# Mutational analysis of a nanobody designed against a DUF1330 protein

The starting design was a nanobody of 121 residues, modelled against a largely helical face of a DUF1330 domain-containing protein from Alphaproteobacteria. All structures and binding effects described here were predicted by computation, and none was measured.

Target sequence: MSVMQKHDLEKYAEYSAQGFVSLNGIECEVIVGEGIELLEGAPPGSSVVIIRFPDNDAAMRWYRSEAYQKAIPMRHAAADTAFVLHFTDNK

Starting nanobody: QVQLVESGGGLVQAGGSLRLSCAASGFTYPIVAVYWYRQAPGKEREWVAAISIRNSITRYADSVKGRFTISRDNAKNTVYLQMNSLKPEDTAVYYCNVFTSDDDDDVEKYWGQGTQVTVSA

Predicted complex (target, then binder):
């Protein structure tokens, strides 16, 4: 899960394209939210991406993959990243 | 030879519709995403819509949500922007921005030359 504030939409498009390429051949669900409405607390950003993987190892293999790691500088150039979280579904 | 051509622009009355096409040819590597931008005279270029090809995830700017639809013809390597309920403020040059992915998962971007859309009151 990541939350960010975009400040360069054209550079963000480059990151987004690279990010989706890094998911090729990986089983996952991608949820993209724009225009986050803050119901309580301080606003962390206006954009959210959630990716659900089949297990924790799959998520970490993707995050640490060469294909995704080369996208991270593009994200940093295009947006202020509030956080990137990895967590397990408690079921 | 790589070629990216927008078409379908023109003059239309407010409330009318246009369908823009972004046709790609000569690309060695597959297209993975397409973005539409527009630029009115004296204004900054603004994002309009996007499609991520593999996932068919579509996104829209708030100003066009519910009026514009981005789609792809899988057989023709062409992306469309259907623009309905057009308003004078939609008047701009519309550009498609195409991303490809090579064998090393490196993304490259390409811009079209633009197509003029004019919406009269």
């Amino acid at each position: 899960m990541s939350v960010m504030q975009k400040h360069d939409l054209e550079k963000y498009a480059e990151y987004s394209a690279q990010g989706f390429v890094s998911l090729n051949g990986i089983e996952c669900e991608v949820i993209v939210g724009e225009g986050i409405e803050l119901l309580e607390g301080a606003p962390p950003g206006s954009s959210v991406v959630i990716i659900r993987f089949p297990d924790n190892d799959a998520a970490m293999r993707w995050y640490r993959s060469e294909a995704y790691q080369k996208a991270i500088p593009m994200r940093h150039a295009a947006a202020d990243t509030a956080f990137v979280l990895h967590f397990t579904d408690n079921k | 030879q790589v070629q990216l051509v927008e078409s379908g622009g023109g003059l239309v009355q407010a409330g009318g519709s246009l369908r823009l096409s972004c046709a790609a040819s000569g690309f060695t590597y597959p297209i993975v995403a397409v973005y539409w931008y527009r630029q009115a005279p004296g204004k900054e270029r603004e994002w309009v819509a996007a499609i991520s090809i593999r996932n068919s995830i579509t996104r829209y700017a708030d100003s066009v949500k519910g009026r514009f639809t981005i789609s792809r013809d899988n057989a023709k390597n062409t992306v469309y922007l259907q623009m309905n309920s057009l308003k004078p403020e939609d008047t701009a040059v519309y550009y498609c921005n195409v991303f490809t992915s090579d064998d090393d998962d490196d993304v490259e971007k390409y811009w079209g030359q633009g197509t003029q859309v004019t919406v009269s009151a």

Residues are numbered sequentially along each chain, not by an antibody scheme. The binder's CDR3 lay along the target's helical stretch from Ala13 to Val21, with salt bridges from Lys109 to target Glu14 and from Asp106 to target Lys70. CDR2 gathered around target Phe20 and reached the strand residues Val30 and Glu34. CDR1 touched target Ala13 and Val21, while framework residues Tyr37, Arg45 and Trp111 met target Glu10.

## 1. Asp106Ser and Val107Arg

With Asp106Ser and Val107Arg in CDR3, predicted affinity fell sharply below that of the starting design. Asp106 had paired with target Lys70, and Val107 had rested against target Ala17 and Gln18. The mutant could not be placed reliably, so its contacts were unknown. Either the lost charge pair or a long arginine crowding the helix could have been responsible.

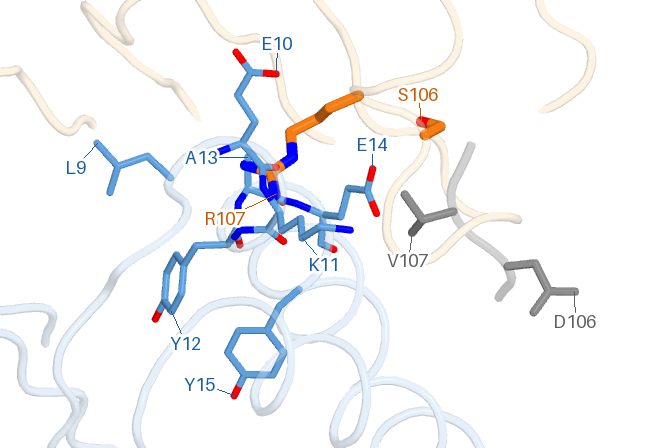
Asp106Ser and Val107Arg laid onto the earlier pose near target Leu9 to Tyr15, with old side chains gray, new ones orange and target residues blue. Only one of the repeated predictions is pictured each time, with dashes for its possible hydrogen bonds; some don't hold up in repeat predictions, and the text doesn't count them.

## 2. Tyr35Thr

Tyr35Thr in CDR1 left predicted affinity essentially unchanged. The tyrosine had leaned on target Ala13, which threonine only grazed. New contacts elsewhere, including binder Arg59 with target Tyr12, may have offset losses such as binder Trp111 with target Glu10. The mutation was not kept.

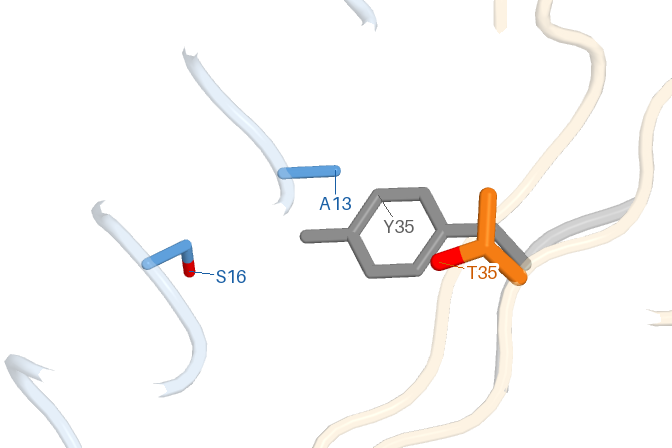
Tyr35Thr beside target Ala13 and Ser16.

## 3. Thr58Ile

Thr58Ile was expected neither to help nor to hurt. Neither side chain at this CDR2 position made lasting contact with the target, so the added hydrophobic surface probably had nothing to cover.

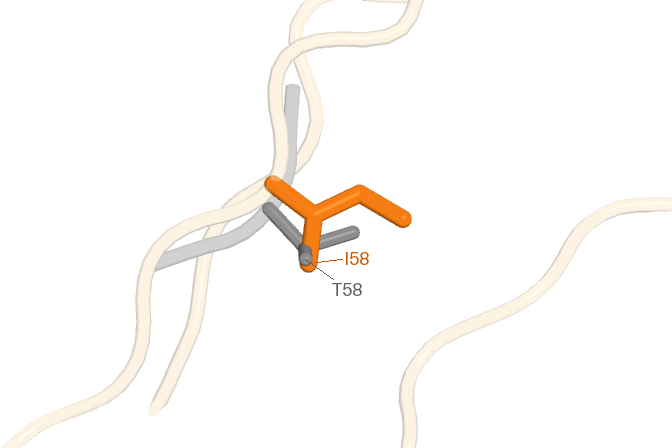
Thr58Ile, with no target residue near enough to be drawn.

## 4. Arg54Lys

Predicted affinity held steady with Arg54Lys in CDR2. Arginine had lain against target Asn24, whereas lysine kept the charge but only brushed target Phe20, Leu23 and Asn24. Binder Asn55 also left target Phe20, and binder Arg59 lost its salt bridge to target Glu34, without evident cost.

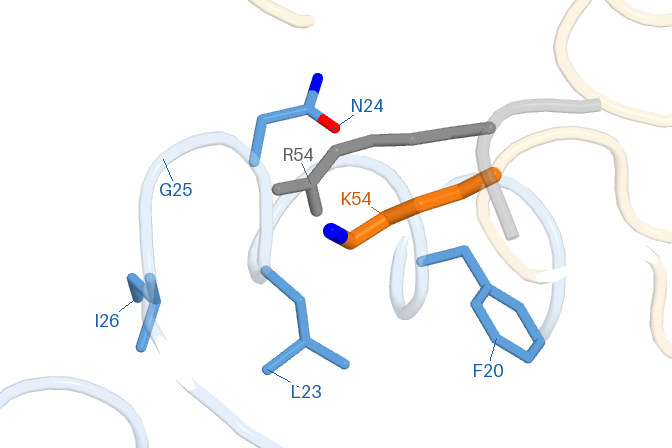
Arg54Lys near target Phe20 and Leu23 to Ile26.

## 5. Lys109Ala

The Lys109Ala mutant had about the same predicted affinity as the starting design. Shortening this CDR3 side chain removed its salt bridge to target Glu14 and left no stable contact. The pair may have been worth little, as is common where water competes for both charges.

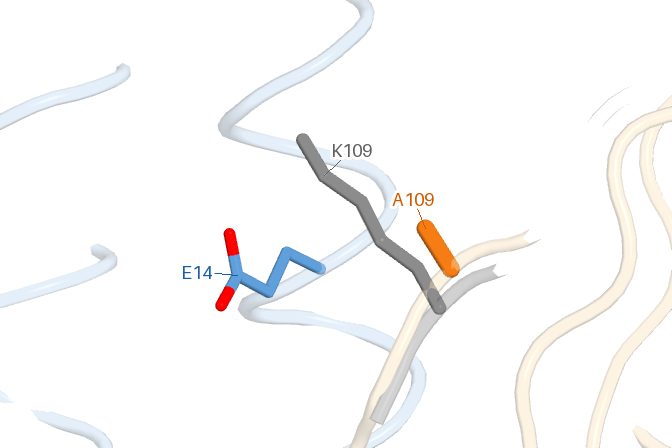
Lys109Ala opposite target Glu14.

## 6. Ser52Arg and Asp105Tyr

Together, Ser52Arg and Asp105Tyr were expected to hurt. Ser52 had touched target Phe20, while Asp105 had met target Val21 and made backbone hydrogen bonds to target Gln18 and Lys70. No dependable pose emerged for the mutant. Both replacements added bulk at the interface, but neither could be blamed alone.

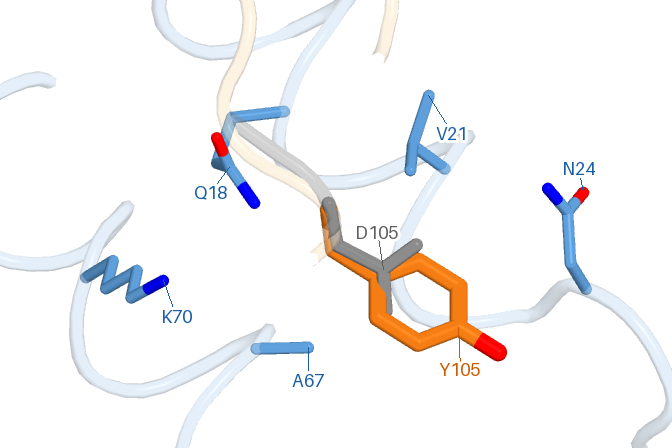
Asp105Tyr among target Gln18, Val21, Asn24, Ala67 and Lys70.

## 7. Arg59Leu and Asp106Glu

Combining Arg59Leu with Asp106Glu made no appreciable difference to predicted affinity. Glu106 preserved the salt bridge to target Lys70. Leu59 gave up both the attraction to target Glu34 and the unfavorable closeness to target Lys6, and settled against target Val32 instead. These effects may have cancelled.

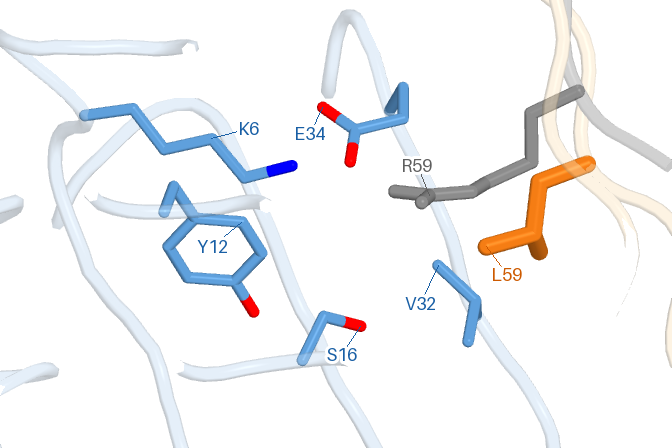
Arg59Leu with target Lys6, Tyr12, Ser16, Val32 and Glu34.

## 8. Asp105Thr

Predicted affinity was about level after Asp105Thr, and the starting design remained the running best. Threonine only skimmed target Gln18 and Lys70, without the earlier backbone hydrogen bonds. A new hydrogen bond from binder Asp103 to target Asn24 suggested that the loop could compensate.

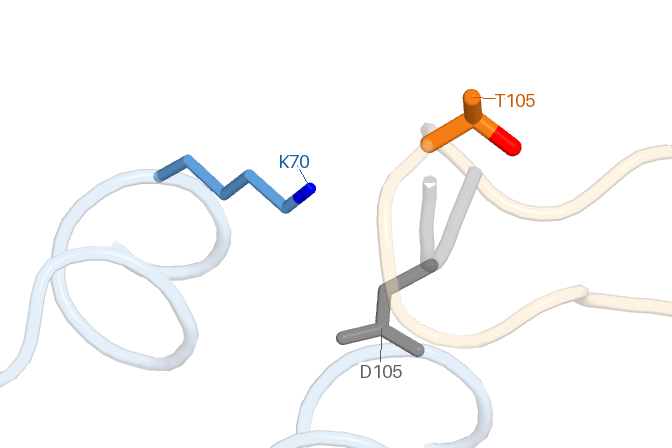
Asp105Thr near target Lys70, with the old binder laid onto the new pose.

## 9. Ser52Ile and Asn55Phe

When Ser52Ile and Asn55Phe were introduced into CDR2, predicted affinity rose, and this mutant became the running best. Both positions still touched target Phe20, but Phe55 also reached target Leu23, Cys28 and Val30. Covering this hydrophobic patch with nonpolar side chains in place of small polar ones plausibly explained the gain, although the two mutations were not separated. Nearby, binder Arg54 exchanged its contact with target Asn24 for a hydrogen bond to the backbone of target Ile26.

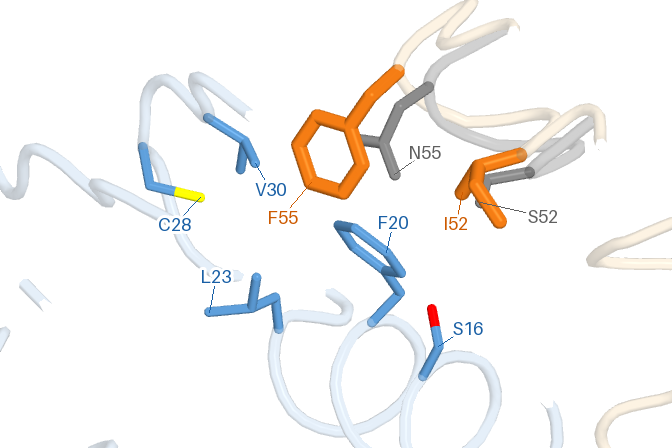
Ser52Ile and Asn55Phe with target Ser16, Phe20, Leu23, Cys28 and Val30.

## 10. Val107Ala

Val107Ala was expected to help, and it was carried forward with the two CDR2 mutations. Valine had contacted target Ala17, Gln18 and Val21. Alanine gave up Val21 but kept the others and added a backbone hydrogen bond to Gln18. The smaller side chain probably let CDR3 approach the helix more closely, outweighing losses elsewhere, such as binder Ile57 with target Phe20 and binder Phe55 with target Leu23.

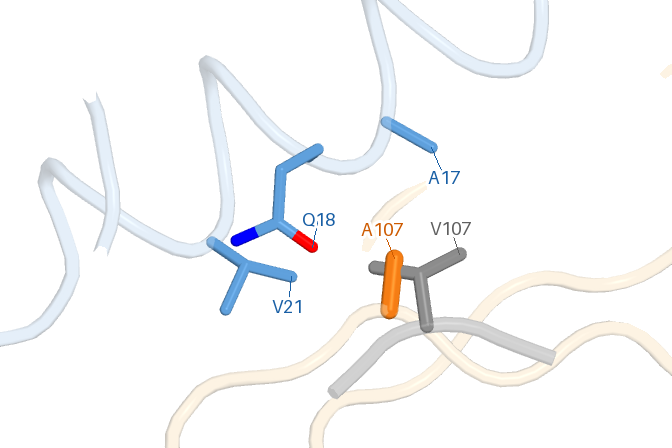
Val107Ala against target Ala17, Gln18 and Val21.

## 11. Phe99Tyr and Lys109Tyr

The mutant carrying Phe99Tyr and Lys109Tyr had far lower predicted affinity than the running best. Phe99 had covered target Glu14 and Ala17, whereas Tyr99 lay on Ala17 and Val21 and hydrogen-bonded to Gln18. Tyr109 lost the salt bridge to target Glu14, and the bonds from binder Arg45 to target Glu10 and binder Asp104 to target Lys70 also disappeared. Since Lys109Ala had been tolerated earlier, lost charge alone seemed an unlikely cause, but either tyrosine could have disturbed the fit.

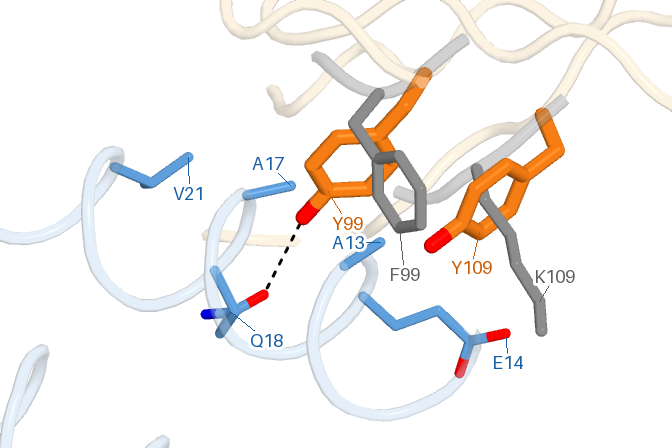
Phe99Tyr and Lys109Tyr along target Ala13, Glu14, Ala17, Gln18 and Val21.

## 12. Ser101Pro

Ser101Pro caused a large fall in predicted affinity. Serine had sat against target Val21, while proline made only glancing contact with Val21 and Asn24. Elsewhere in CDR3, Phe99 left target Glu14, Ala107 left target Ala17, and Asp104 lost its backbone hydrogen bond to target Lys70. Proline restricts the backbone and lacks an amide hydrogen, so it may have reshaped the whole loop.

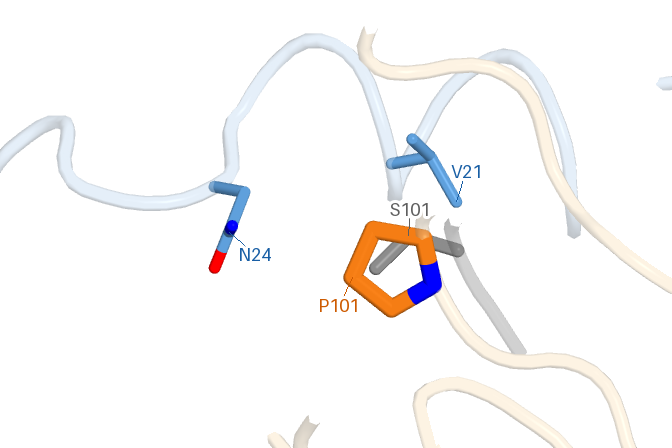
Ser101Pro beside target Val21 and Asn24.

## 13. Phe55Glu

Predicted affinity was lower with Phe55Glu. Glutamate still touched target Phe20 but no longer reached Cys28 or Val30. A carboxylate is costly to bury against nonpolar surface, and this single mutation supported the inference that Phe55 had contributed to the gain in mutant 9.

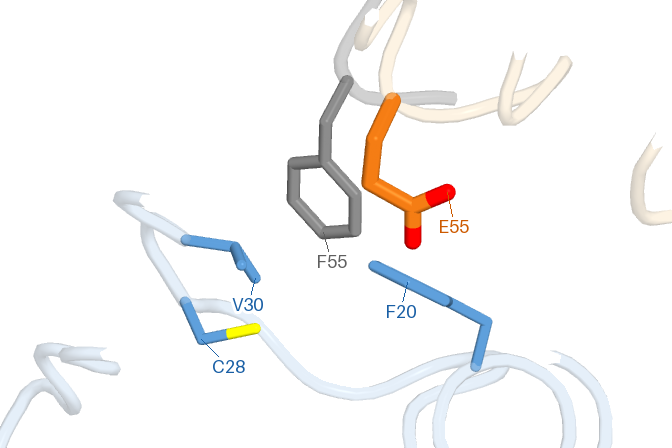
Phe55Glu with target Phe20, Cys28 and Val30.

## 14. Ile52Leu

Ile52Leu was expected to hurt. Both isomers lay against target Phe20, so the contacts did not explain the result. Isoleucine branches closer to the backbone and may simply have fitted the space better.

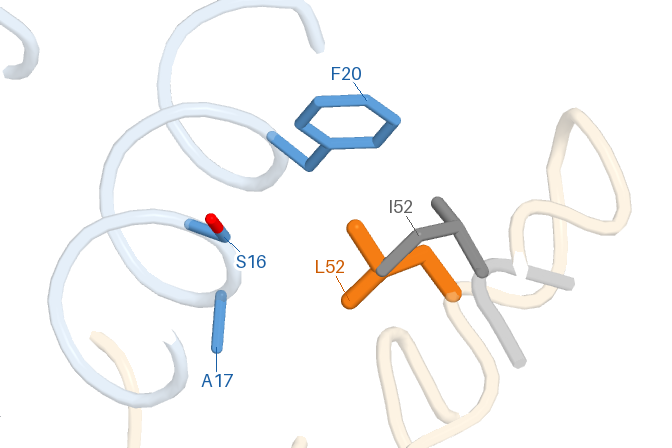
Ile52Leu near target Ser16, Ala17 and Phe20.

## 15. Tyr35Thr

Tried again on the running best from mutant 10, Tyr35Thr raised predicted affinity and was retained. Tyrosine had pressed on target Ala13 and hydrogen-bonded to its backbone, whereas threonine scarcely reached it. The benefit therefore seemed indirect: binder Ile57 regained target Phe20, and binder Arg59 met target Tyr12 and hydrogen-bonded to target Ser16. Removing the ring may have let CDR2 settle more fully. The same mutation had been neutral in mutant 2, so its value apparently depended on the intervening changes.

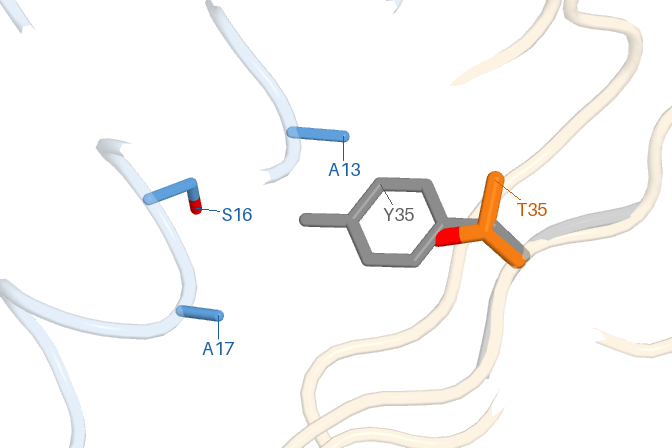
Tyr35Thr with target Ala13, Ser16 and Ala17.

## 16. Arg54Trp and Arg59Tyr

With Arg54Trp and Arg59Tyr, predicted affinity fell steeply. Trp54 lay on target Phe20, Val21 and Asn24 but lacked arginine's hydrogen bonds to the backbone of target Leu23 and Ile26. Tyr59 kept contact with target Tyr12 and Ser16 but lost the salt bridge to Glu34. The nanobody shifted, separating its Arg45 from target Glu10 and its Phe55 from target Cys28. Each arginine had been replaced without penalty in the starting design, so aromatic bulk or their newer hydrogen bonds may have mattered more than charge.

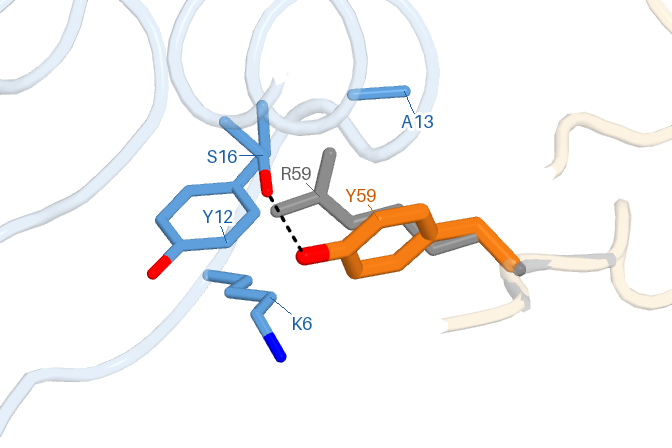
Arg59Tyr near target Lys6, Tyr12, Ala13 and Ser16, with the old binder laid onto the new pose.

## The final design and the target's preferences

The best design overall was mutant 15, carrying Tyr35Thr, Ser52Ile, Asn55Phe and Val107Ala. Its predicted affinity was far higher than that of the starting design, and its interface was modelled with confidence.

Final nanobody: QVQLVESGGGLVQAGGSLRLSCAASGFTYPIVAVTWYRQAPGKEREWVAAIIIRFSITRYADSVKGRFTISRDNAKNTVYLQMNSLKPEDTAVYYCNVFTSDDDDDAEKYWGQGTQVTVSA

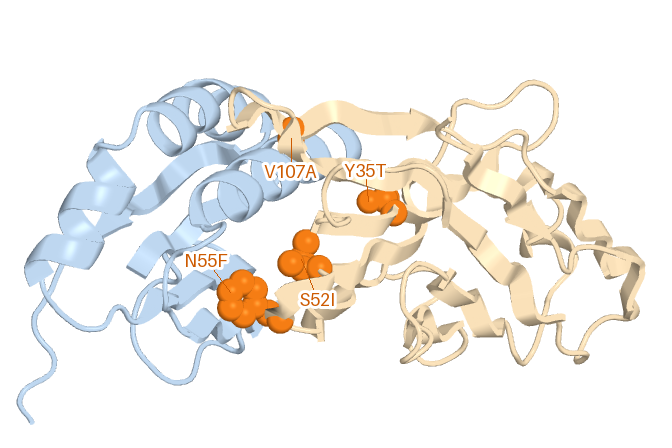
The final complex, with the target pale blue, the binder pale orange and side chains that differ from the start as orange spheres.

The predictions favored hydrophobic cover for the patch around target Phe20, Cys28 and Val30, supplied by binder Ile52, Phe55 and Ile57. Along the target helix they favored a small alanine at binder position 107, with Phe99 and Ser101 retained, and threonine at 35 once the other mutations were present. Polar contacts completed the interface: binder Arg45 with target Glu10, Arg54 with the target backbone, Arg59 with target Ser16 and Glu34, and Asp106 with target Lys70. Binder positions 58, 105 and 109 tolerated the single mutations tried in the starting design.

The predictions disfavored glutamate at binder position 55, leucine in place of Ile52 and proline at 101. They also argued against arginine at 52 or 107 and new aromatic side chains at 54, 59, 99, 105 or 109, although that evidence came only from paired mutations.